An arginine on a helix of Venom allergen 2, from Solenopsis, is held in several ways at once by the starting antibody Fv: by a salt bridge, a backbone hydrogen bond and hydrophobic packing. All structures and outcomes here come from computed models of the complex, and none is measured.

Target, possibly a single domain: MKSFVLATCLLGFAQIIYADNKELKIIRKDVAECLRTLPKCGNQPDDPLARVDVWHCAMAKRGVYDNPDPAVIKERSMKMCTKIITDPANVENCKKVASRCVDRETQGPKSNRQKAVNIIGCALRAGVAETTVLARKK

Starting Fv: VH: EVQLVQSGAEVKKPGSSVKVSCKASGGNFLSDTINWVRQAPGQGLEWMGGIITLFGVANYAQKFQGRVTITADESTSTAYMELSSLRSEDTAVYFCARGLIKNPRVLDIWGQGTMVTVSS VL: QSVLTQPPSASGTPGLRVTISCSGSSSKIRDSGFNWYQHLPGTAPKLLIHSNNKRPSGVPDRFSGSKSGTSASLAISGLQSEDEADYYCAAWDSSLNEIVFGGGTKLTVL

Folding the sequences together gives this model.
């Protein structure tokens, strides 16, 4: 006789690993506001989830880049992976990509803003946006 | 399988408003855009605007800016187009159409159309 | 007038090939490609070609599209009587942030 208590405990301990509906609603709202406020330029991708400026705006609203220390950016980026991706394998890939992109794009004398933009560009080139819950299967 | 079903024909007086609905079924409402295109009698197709349903963000043709409002209701999988300050020139068939996620300006599934007649 | 210019009419002979042209202003049309729609009056428009030359599933391979510079062409080979319809090209105008349609071409099959 299996009890709901065991299943409830396991789900409770795992909740911090995977996205939940509350966090999904927040990121949808943030992206929508970014889309309304960001300027439109002629060479931007048609898909809003392919735009570096959109993701940079949304992640900045979540405080990912508030502290310019690469270790803090990495930690916060990896936490965002668990908030916006539900598939466990894709969460782990997102964390690996985030770590690699932070390490690569925070080298050298660029401004903190440009480093953040470059981190997003690196992650988009790695296909991470297509694994998020926002990217919905066609 | 994806279908867009629109509300029925309407007869309106000049100066009033009309709100046409477009219900999506058999697909994923939040995956794409919903666009509105009209055709006046004897005329060609004219894009009015569209909405990214996932984010509720609309874009409007300049000609209709200020008179048209496009919205989406996720809970009912329905988009709406409201056109205000109607004139006789607004007599047309109004279509909704789905845009593809990777190229949202491509309108691949169309509703049956809604005739709106504006007469005094 | 329309940013995209089409001839108002065209005609073709059953079994033969017809082309319909679409000419755009070079500076205002976004390079997302040209789309083509078939419209039988009393029905909904139907997508025939997207991204200049791509056919959606269910569109016969006798319909083809091409682009040259800011101009596009729809070709219909093996012309059939049911191809008699209005045909519209469409593109994105990035300066206006709008989908623009050509004026349409009424195709008659003789």
């Amino acid at each position: 006789m299996k009890s709901f208590v065991l299943a409830t405990c396991l789900l409770g301990f795992a909740q911090i690993i995977y996205a939940d509906n509350k966090e999904l609603k927040i990121i949808r709202k943030d992206v929508a506001e970014c889309l309304r406020t960001l300027p439109k330029c002629g060479n931007q991708p048609d898909d809003p989830l392919a735009r570096v400026d959109v993701w940079h705006c949304a992640m900045a609203k979540r405080g990912v880049y508030d502290n310019p220390d690469p270790a803090v950016i990495k930690e916060r980026s990896m936490k965002m992976c668990t908030k916006i991706i539900t598939d466990p394998a894709n969460v782990e890939n997102c964390k690996k990509v985030a770590s690699r992109c932070v390490d690569r794009e925070t080298q050298g004398p660029k401004s903190n803003r440009q480093k953040a933009v470059n981190i997003i560009g690196c992650a988009l080139r790695a296909g991470v946006a297509e694994t998020t819950v926002l990217a919905r299967k066609k | 399988e994806v279908q867009l079903v629109q509300s029925g024909a309407e007869v309106k007086k000049p100066g009033s408003s009309v709100k046409v609905s477009c219900k999506a079924s058999g697909g994923n409402f939040l995956s794409d855009t919903i666009n509105w295109v009209r055709q006046a009698p004897g005329q060609g197709l004219e894009w009015m605007g569209g909405i990214i349903t996932l984010f509720g963000v609309a874009n409007y043709a300049q000609k209709f800016q200020g008179r048209v409002t496009i919205t989406a209701d996720e809970s009912t999988s329905t988009a709406y187009m409201e056109l205000s300050s109607l004139r006789s020139e607004d007599t047309a068939v109004y279509f909704c159409a789905r845009g593809l996620i990777k190229n949202p300006r491509v309108l691949d599934i169309w509703g049956q159309g809604t005739m709106v007649t504006v007469s005094s | 007038q329309s940013v995209l210019t089409q001839p108002p009419s065209a005609s073709g002979t059953p079994g033969l090939r017809v082309t319909i042209s679409c000419s755009g202003s070079s500076s205002k049309i976004r390079d997302s490609g040209f789309n083509w729609y078939q419209h039988l009056p009393g029905t909904a428009p139907k997508l025939l070609i997207h991204s200049n030359n791509k056919r959606p599933s269910g569109v016969p391979d006798r319909f083809s599209g091409s682009k040259s510079g800011t101009s596009a062409s729809l070709a219909i080979s093996g012309l059939q009587s049911e191809d008699e319809a209005d045909y519209y090209c469409a593109a994105w105008d990035s300066s206006l942030n709008e989908i623009v349609f050509g004026g349409g071409t009424k195709l008659t099959v003789l």

Numbering is sequential along each chain. Binder residues are marked VH or VL, and unmarked ones belong to the target. The arginine is R28, which pairs with framework VH E74. Beside it, CDR-H2 covers helical V31, A32 and L35, while CDR-H3 and CDR-L1 reach the acidic E130 and D46. Each mutant is made from, and compared with, the best design so far.

What happens with VH N103K in CDR-H3 and VL N97D in CDR-L3, where the asparagines only graze D46 and K40, respectively?

Prediction: The mutant comes out ahead and is carried forward. VL D97 packs against K40 and forms a salt bridge with it, while VH K103 still only brushes D46. The new charge pair plausibly helps, though neither replacement is tested alone.

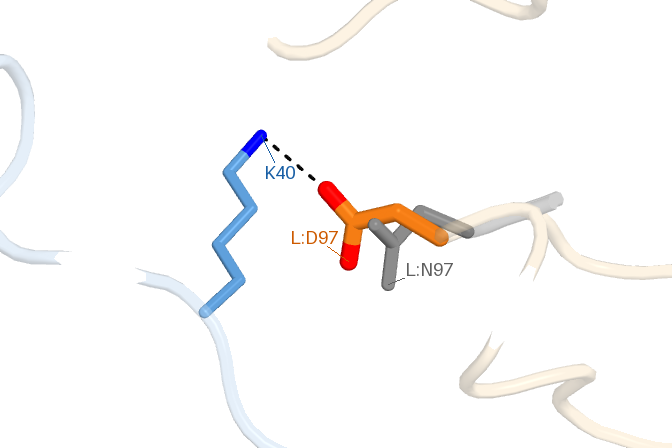
VL N97D beside target K40, with the old side chain gray, the new one orange and the target blue. In every panel, a dashed line is a polar contact in that particular model; the text follows the consensus of the predictions, so the two can differ.

How do VH D32F and VH K102R fare? The CDR-H1 aspartate just reaches R136, and the CDR-H3 lysine has a salt bridge with E130.

Prediction: The pair is advantageous in the model and is kept. VH R102 bridges both D47 and E130, perhaps because its broad guanidinium group can span the acids. VH F32 makes no lasting contact, VH I101 leaves R136, and VH R105 loses its salt bridge to D46.

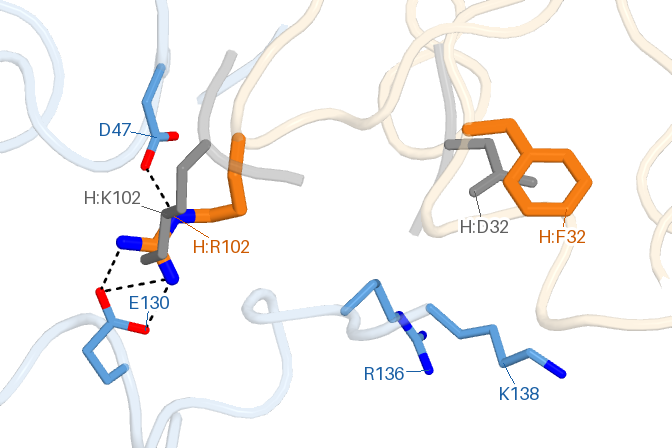
VH K102R and VH D32F with target D47, E130, R136 and K138.

What of VH I52L, VH G99A, VH V106I and VL D31R together? VH I52, in CDR-H2, lightly touches L35 and P48, and the others have no steady hold on the target.

Prediction: This mutant is more likely to bind, by the model, and becomes the best design so far. The new side chains contact almost nothing, with VH L52 just grazing L35. Nearby, VH R102 gains L49 and VH R105 regains its bridge to D46, while VH F55 loses L49 and VH I101 loses P48. Any benefit may be indirect, through loop shape.

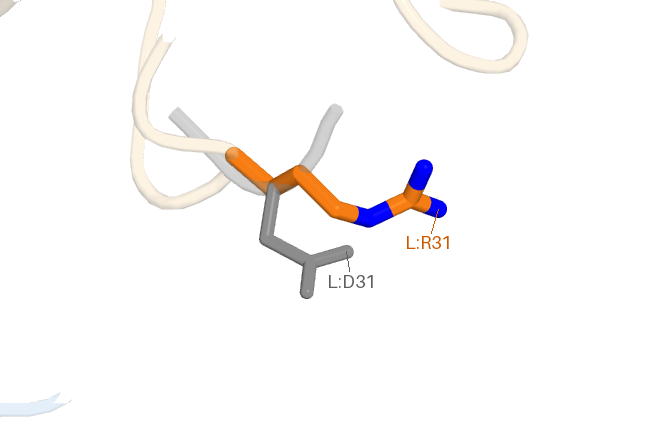
VL D31R, with no target residue near enough to draw.

What follows from VH R102K with VL R30S? VH R102 packs against D47 and L49 and bridges D47 and E130. VL R30, in CDR-L1, pairs with D46 and hydrogen-bonds to the Q44 backbone.

Prediction: The mutant falls behind and is dropped. VH K102 keeps both salt bridges but misses L49, and VL S30 loses hold of the target. Shortening side chains along this acidic stretch probably costs more than is recovered when VH F55 returns to L49 and VH I101 to P48.

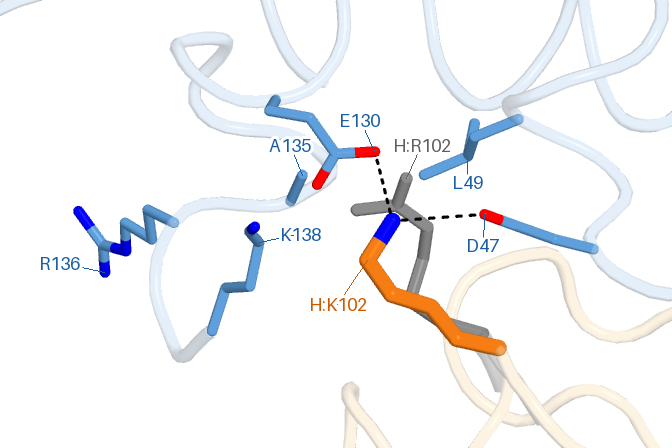
VH R102K among target D47, L49, E130, A135, R136 and K138.

Next come VH F32V, at a position without steady contact, and VL D97H, where the aspartate packs and pairs with K40. Which way does the model go?

Prediction: Binding is modelled as less likely, so neither is kept. VL H97 still lies against K40 without the salt bridge, and VH N59 gains a hydrogen bond to that lysine. A ring may suit this spot poorly, or VH V32 may support its loop less well.

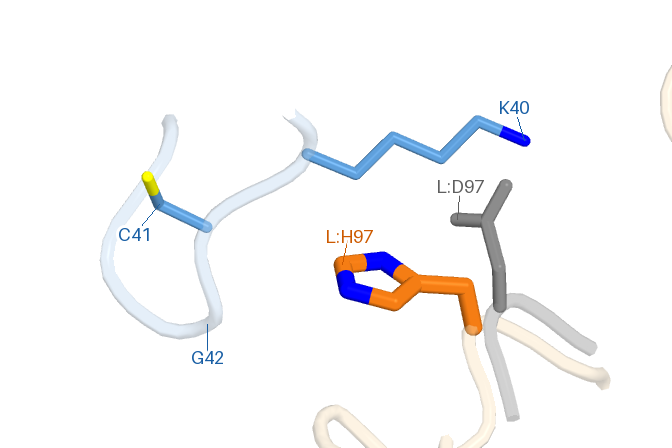
VL D97H near target K40, C41 and G42.

Suppose VH F55Y joins VL D97W. The phenylalanine rests on R28, V31, A32 and L35, and the aspartate pairs with K40. What results?

Prediction: The pair is severely damaging in the model and is discarded. No reliable pose emerges, so there are no new contacts to read. A hydroxyl on the hydrophobic helix face could be costly, as could a bulky indole by K40.

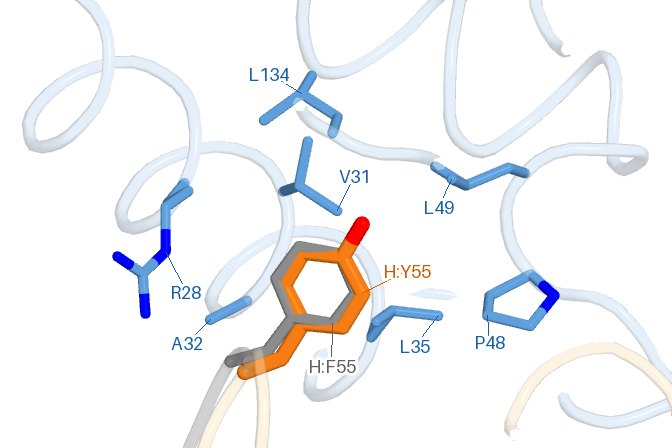
VH F55Y with target R28, V31, A32, L35, P48, L49 and L134.

How does the combination of VH L52I, T53V, R102K and I106V compare? VH L52 grazes L35, VH T53 grazes R28, VH R102 holds D47, L49 and E130, and VH I106 has no steady partner.

Prediction: It comes out behind and is set aside. VH K102 again keeps the salt bridges and loses L49. Neither valine holds the target, and VH L30 and VH S31 slip off R136. These losses seem to outweigh added packing, including VH I52 on P48 and VH L54 on V133.

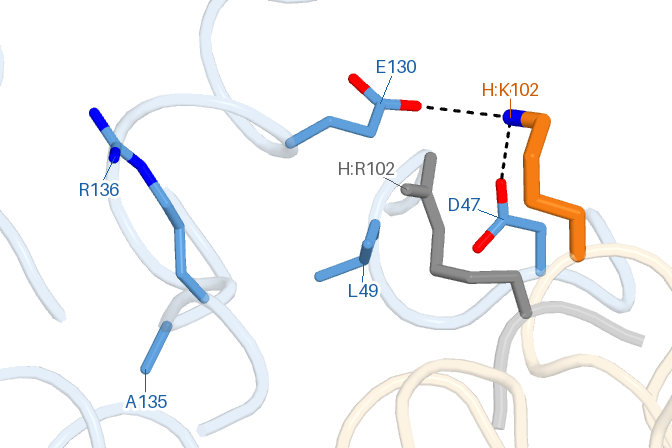
VH R102K with target D47, L49, E130, A135 and R136.

What about VH T33A with VL D97Q? The CDR-H1 threonine has no steady contact, and the aspartate has its packing and salt bridge with K40.

Prediction: The mutant comes out ahead, and both replacements are carried forward. VL Q97 packs against K40 with no salt bridge, and VH A33 stays clear of the target. The contacts do not explain the gain, but they suggest that the charge pair is dispensable.

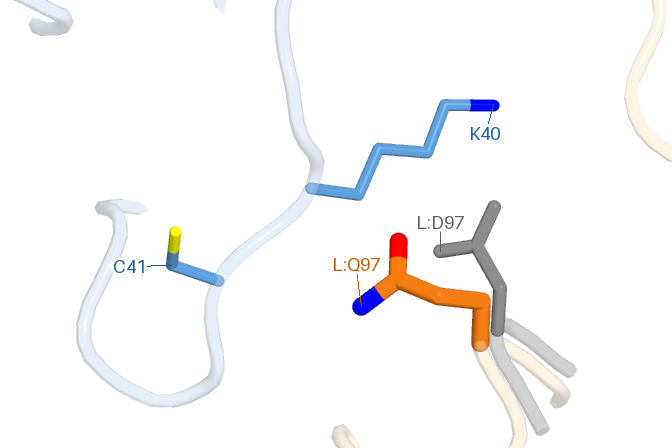
VL D97Q beside target K40 and C41.

What do VH L30S and VH L54P do? VH L30, in CDR-H1, lies against R136. VH L54, in CDR-H2, packs against R28, L134 and R136 and makes a backbone hydrogen bond to R28.

Prediction: The pair is damaging, by the model, and is not kept. VH S30 makes only glancing contacts, and VH P54 retains just the packing on R28. Despite small gains elsewhere, VH S31 leaves R136 and VH F55 leaves L134. The leucines appear to secure this end of the target.

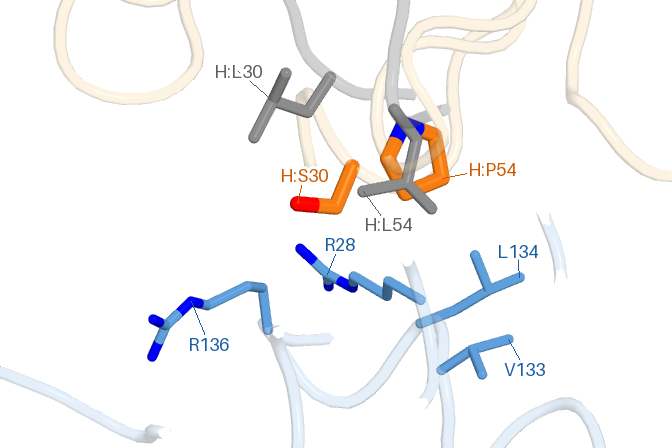
VH L54P and VH L30S with target R28, V133, L134 and R136.

Consider VH L54Y, F55Y, P104R and R105S. The CDR-H2 pair covers R28, the helix face and L134, with VH L54 also on R136. The CDR-H3 pair packs against D46, which VH R105 also bridges. How does the mutant do?

Prediction: It lands far behind and is dropped. The pose shifts, both tyrosines miss L134, VH L30 and VH Y54 lack contact with R136, and VH G56 loses its backbone bond to R36. VH R104 and VH S105 hydrogen-bond to D46, but the salt bridge is gone. Larger, more polar rings may unseat CDR-H2.

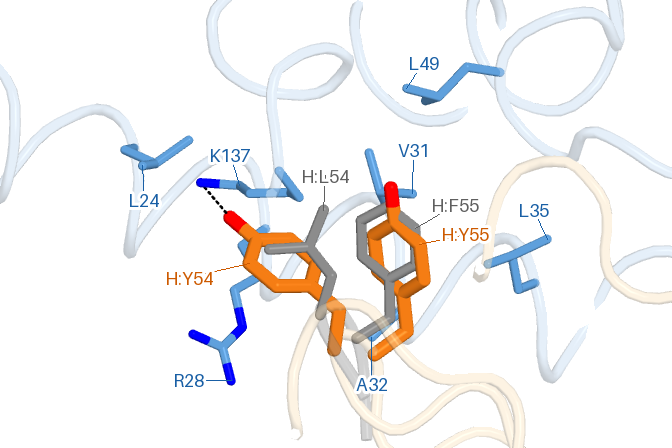
VH F55Y and VH L54Y with target L24, R28, V31, A32, L35, L49 and K137.

Where does VH L54K lead when joined by VH I101P? The leucine touches R28, L134 and R136, and the CDR-H3 isoleucine rests on P48.

Prediction: Binding becomes far less likely in the model, and the mutant is discarded. It has no dependable pose. A lysine between target arginines could be repelled, and proline could distort CDR-H3.

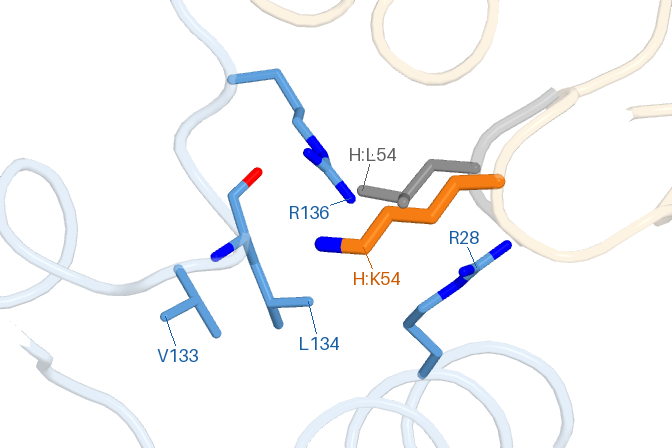
VH L54K, laid onto the earlier design's pose, with target R28, V133, L134 and R136.

And VH N28Q with VH F55Y? The CDR-H1 asparagine skims R136, K137 and K138, while the phenylalanine covers R28, V31, A32, L35 and L134.

Prediction: This mutant trails by a wide margin and is not kept. The model cannot place it with confidence. Tyrosine at VH 55 has now accompanied a large drop with different partners, which implicates its hydroxyl without isolating it.

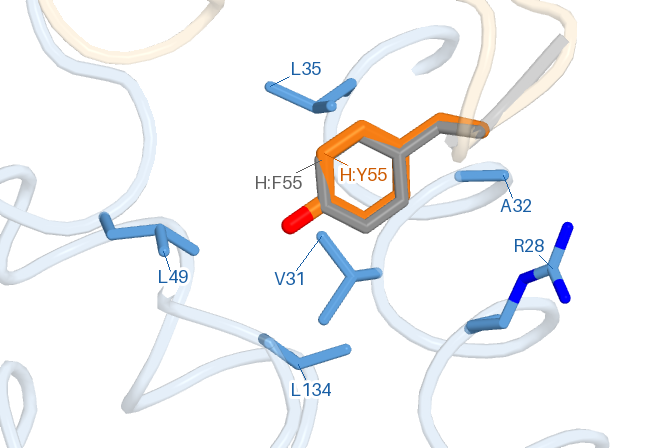
VH F55Y, laid onto the earlier design's pose, with target R28, V31, A32, L35, L49 and L134.

What comes of VH L30Q and VH L54S, given that both leucines pack against R136 and VH L54 also holds R28 and L134?

Prediction: The pair is heavily damaging in the model and is dropped. Both new residues merely brush R28, and VH F55 loses L134. VH S31 trades packing on R136 for a hydrogen bond to the K138 backbone. Polar side chains seem unable to replace the leucines' nonpolar surface.

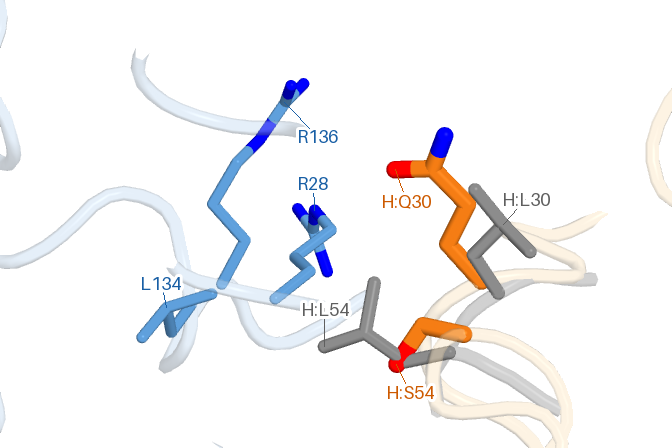
VH L54S and VH L30Q with target R28, L134 and R136.

How do VH L100P and VL R31T fare, where the CDR-H3 leucine packs against K138 and the CDR-L1 arginine grazes N43?

Prediction: They are tolerated, coming out about level, and the best design so far stays. Neither new residue holds the target, but VL R30 regains its bonds to D46 and the Q44 backbone, which may compensate.

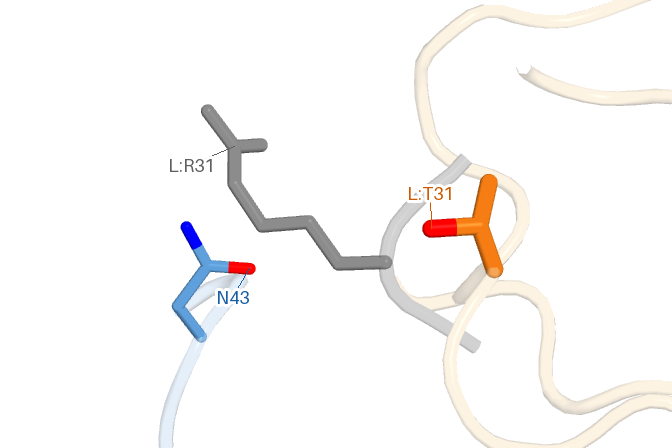
VL R31T near target N43.

The best design overall is the mutant that introduced VH T33A and VL D97Q. It has a confidently modelled interface and is predicted to be far ahead of the start.

Final Fv: VH: EVQLVQSGAEVKKPGSSVKVSCKASGGNFLSFAINWVRQAPGQGLEWMGGILTLFGVANYAQKFQGRVTITADESTSTAYMELSSLRSEDTAVYFCARALIRKPRILDIWGQGTMVTVSS VL: QSVLTQPPSASGTPGLRVTISCSGSSSKIRRSGFNWYQHLPGTAPKLLIHSNNKRPSGVPDRFSGSKSGTSASLAISGLQSEDEADYYCAAWDSSLQEIVFGGGTKLTVL

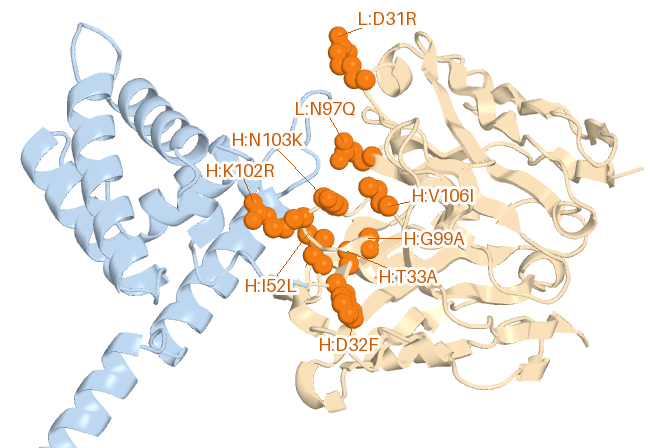
The whole final complex, with the target pale blue, the binder pale orange and side chains that differ from the start as orange spheres.

Because replacements always came in groups, preferences at single positions are inferences. The predictions favor a hydrophobic CDR-H2, with VH L54 across R28, L134 and R136, VH F55 on the helix face, and VH V57 over A32, L35 and R36. Backbone bonds from VH L54 and VH G56, the VH E74 salt bridge and VH L30 on R136 complete that side. At the acidic patch they favor arginines, VH R102 for D47 and E130 and VH R105 for D46. Beside K40, glutamine or aspartate at VL 97 fits the favored designs. The predictions argue against tyrosine at VH 55, polar residues or proline in place of VH L30 and VH L54, lysine at VH 102, and rings at VL 97.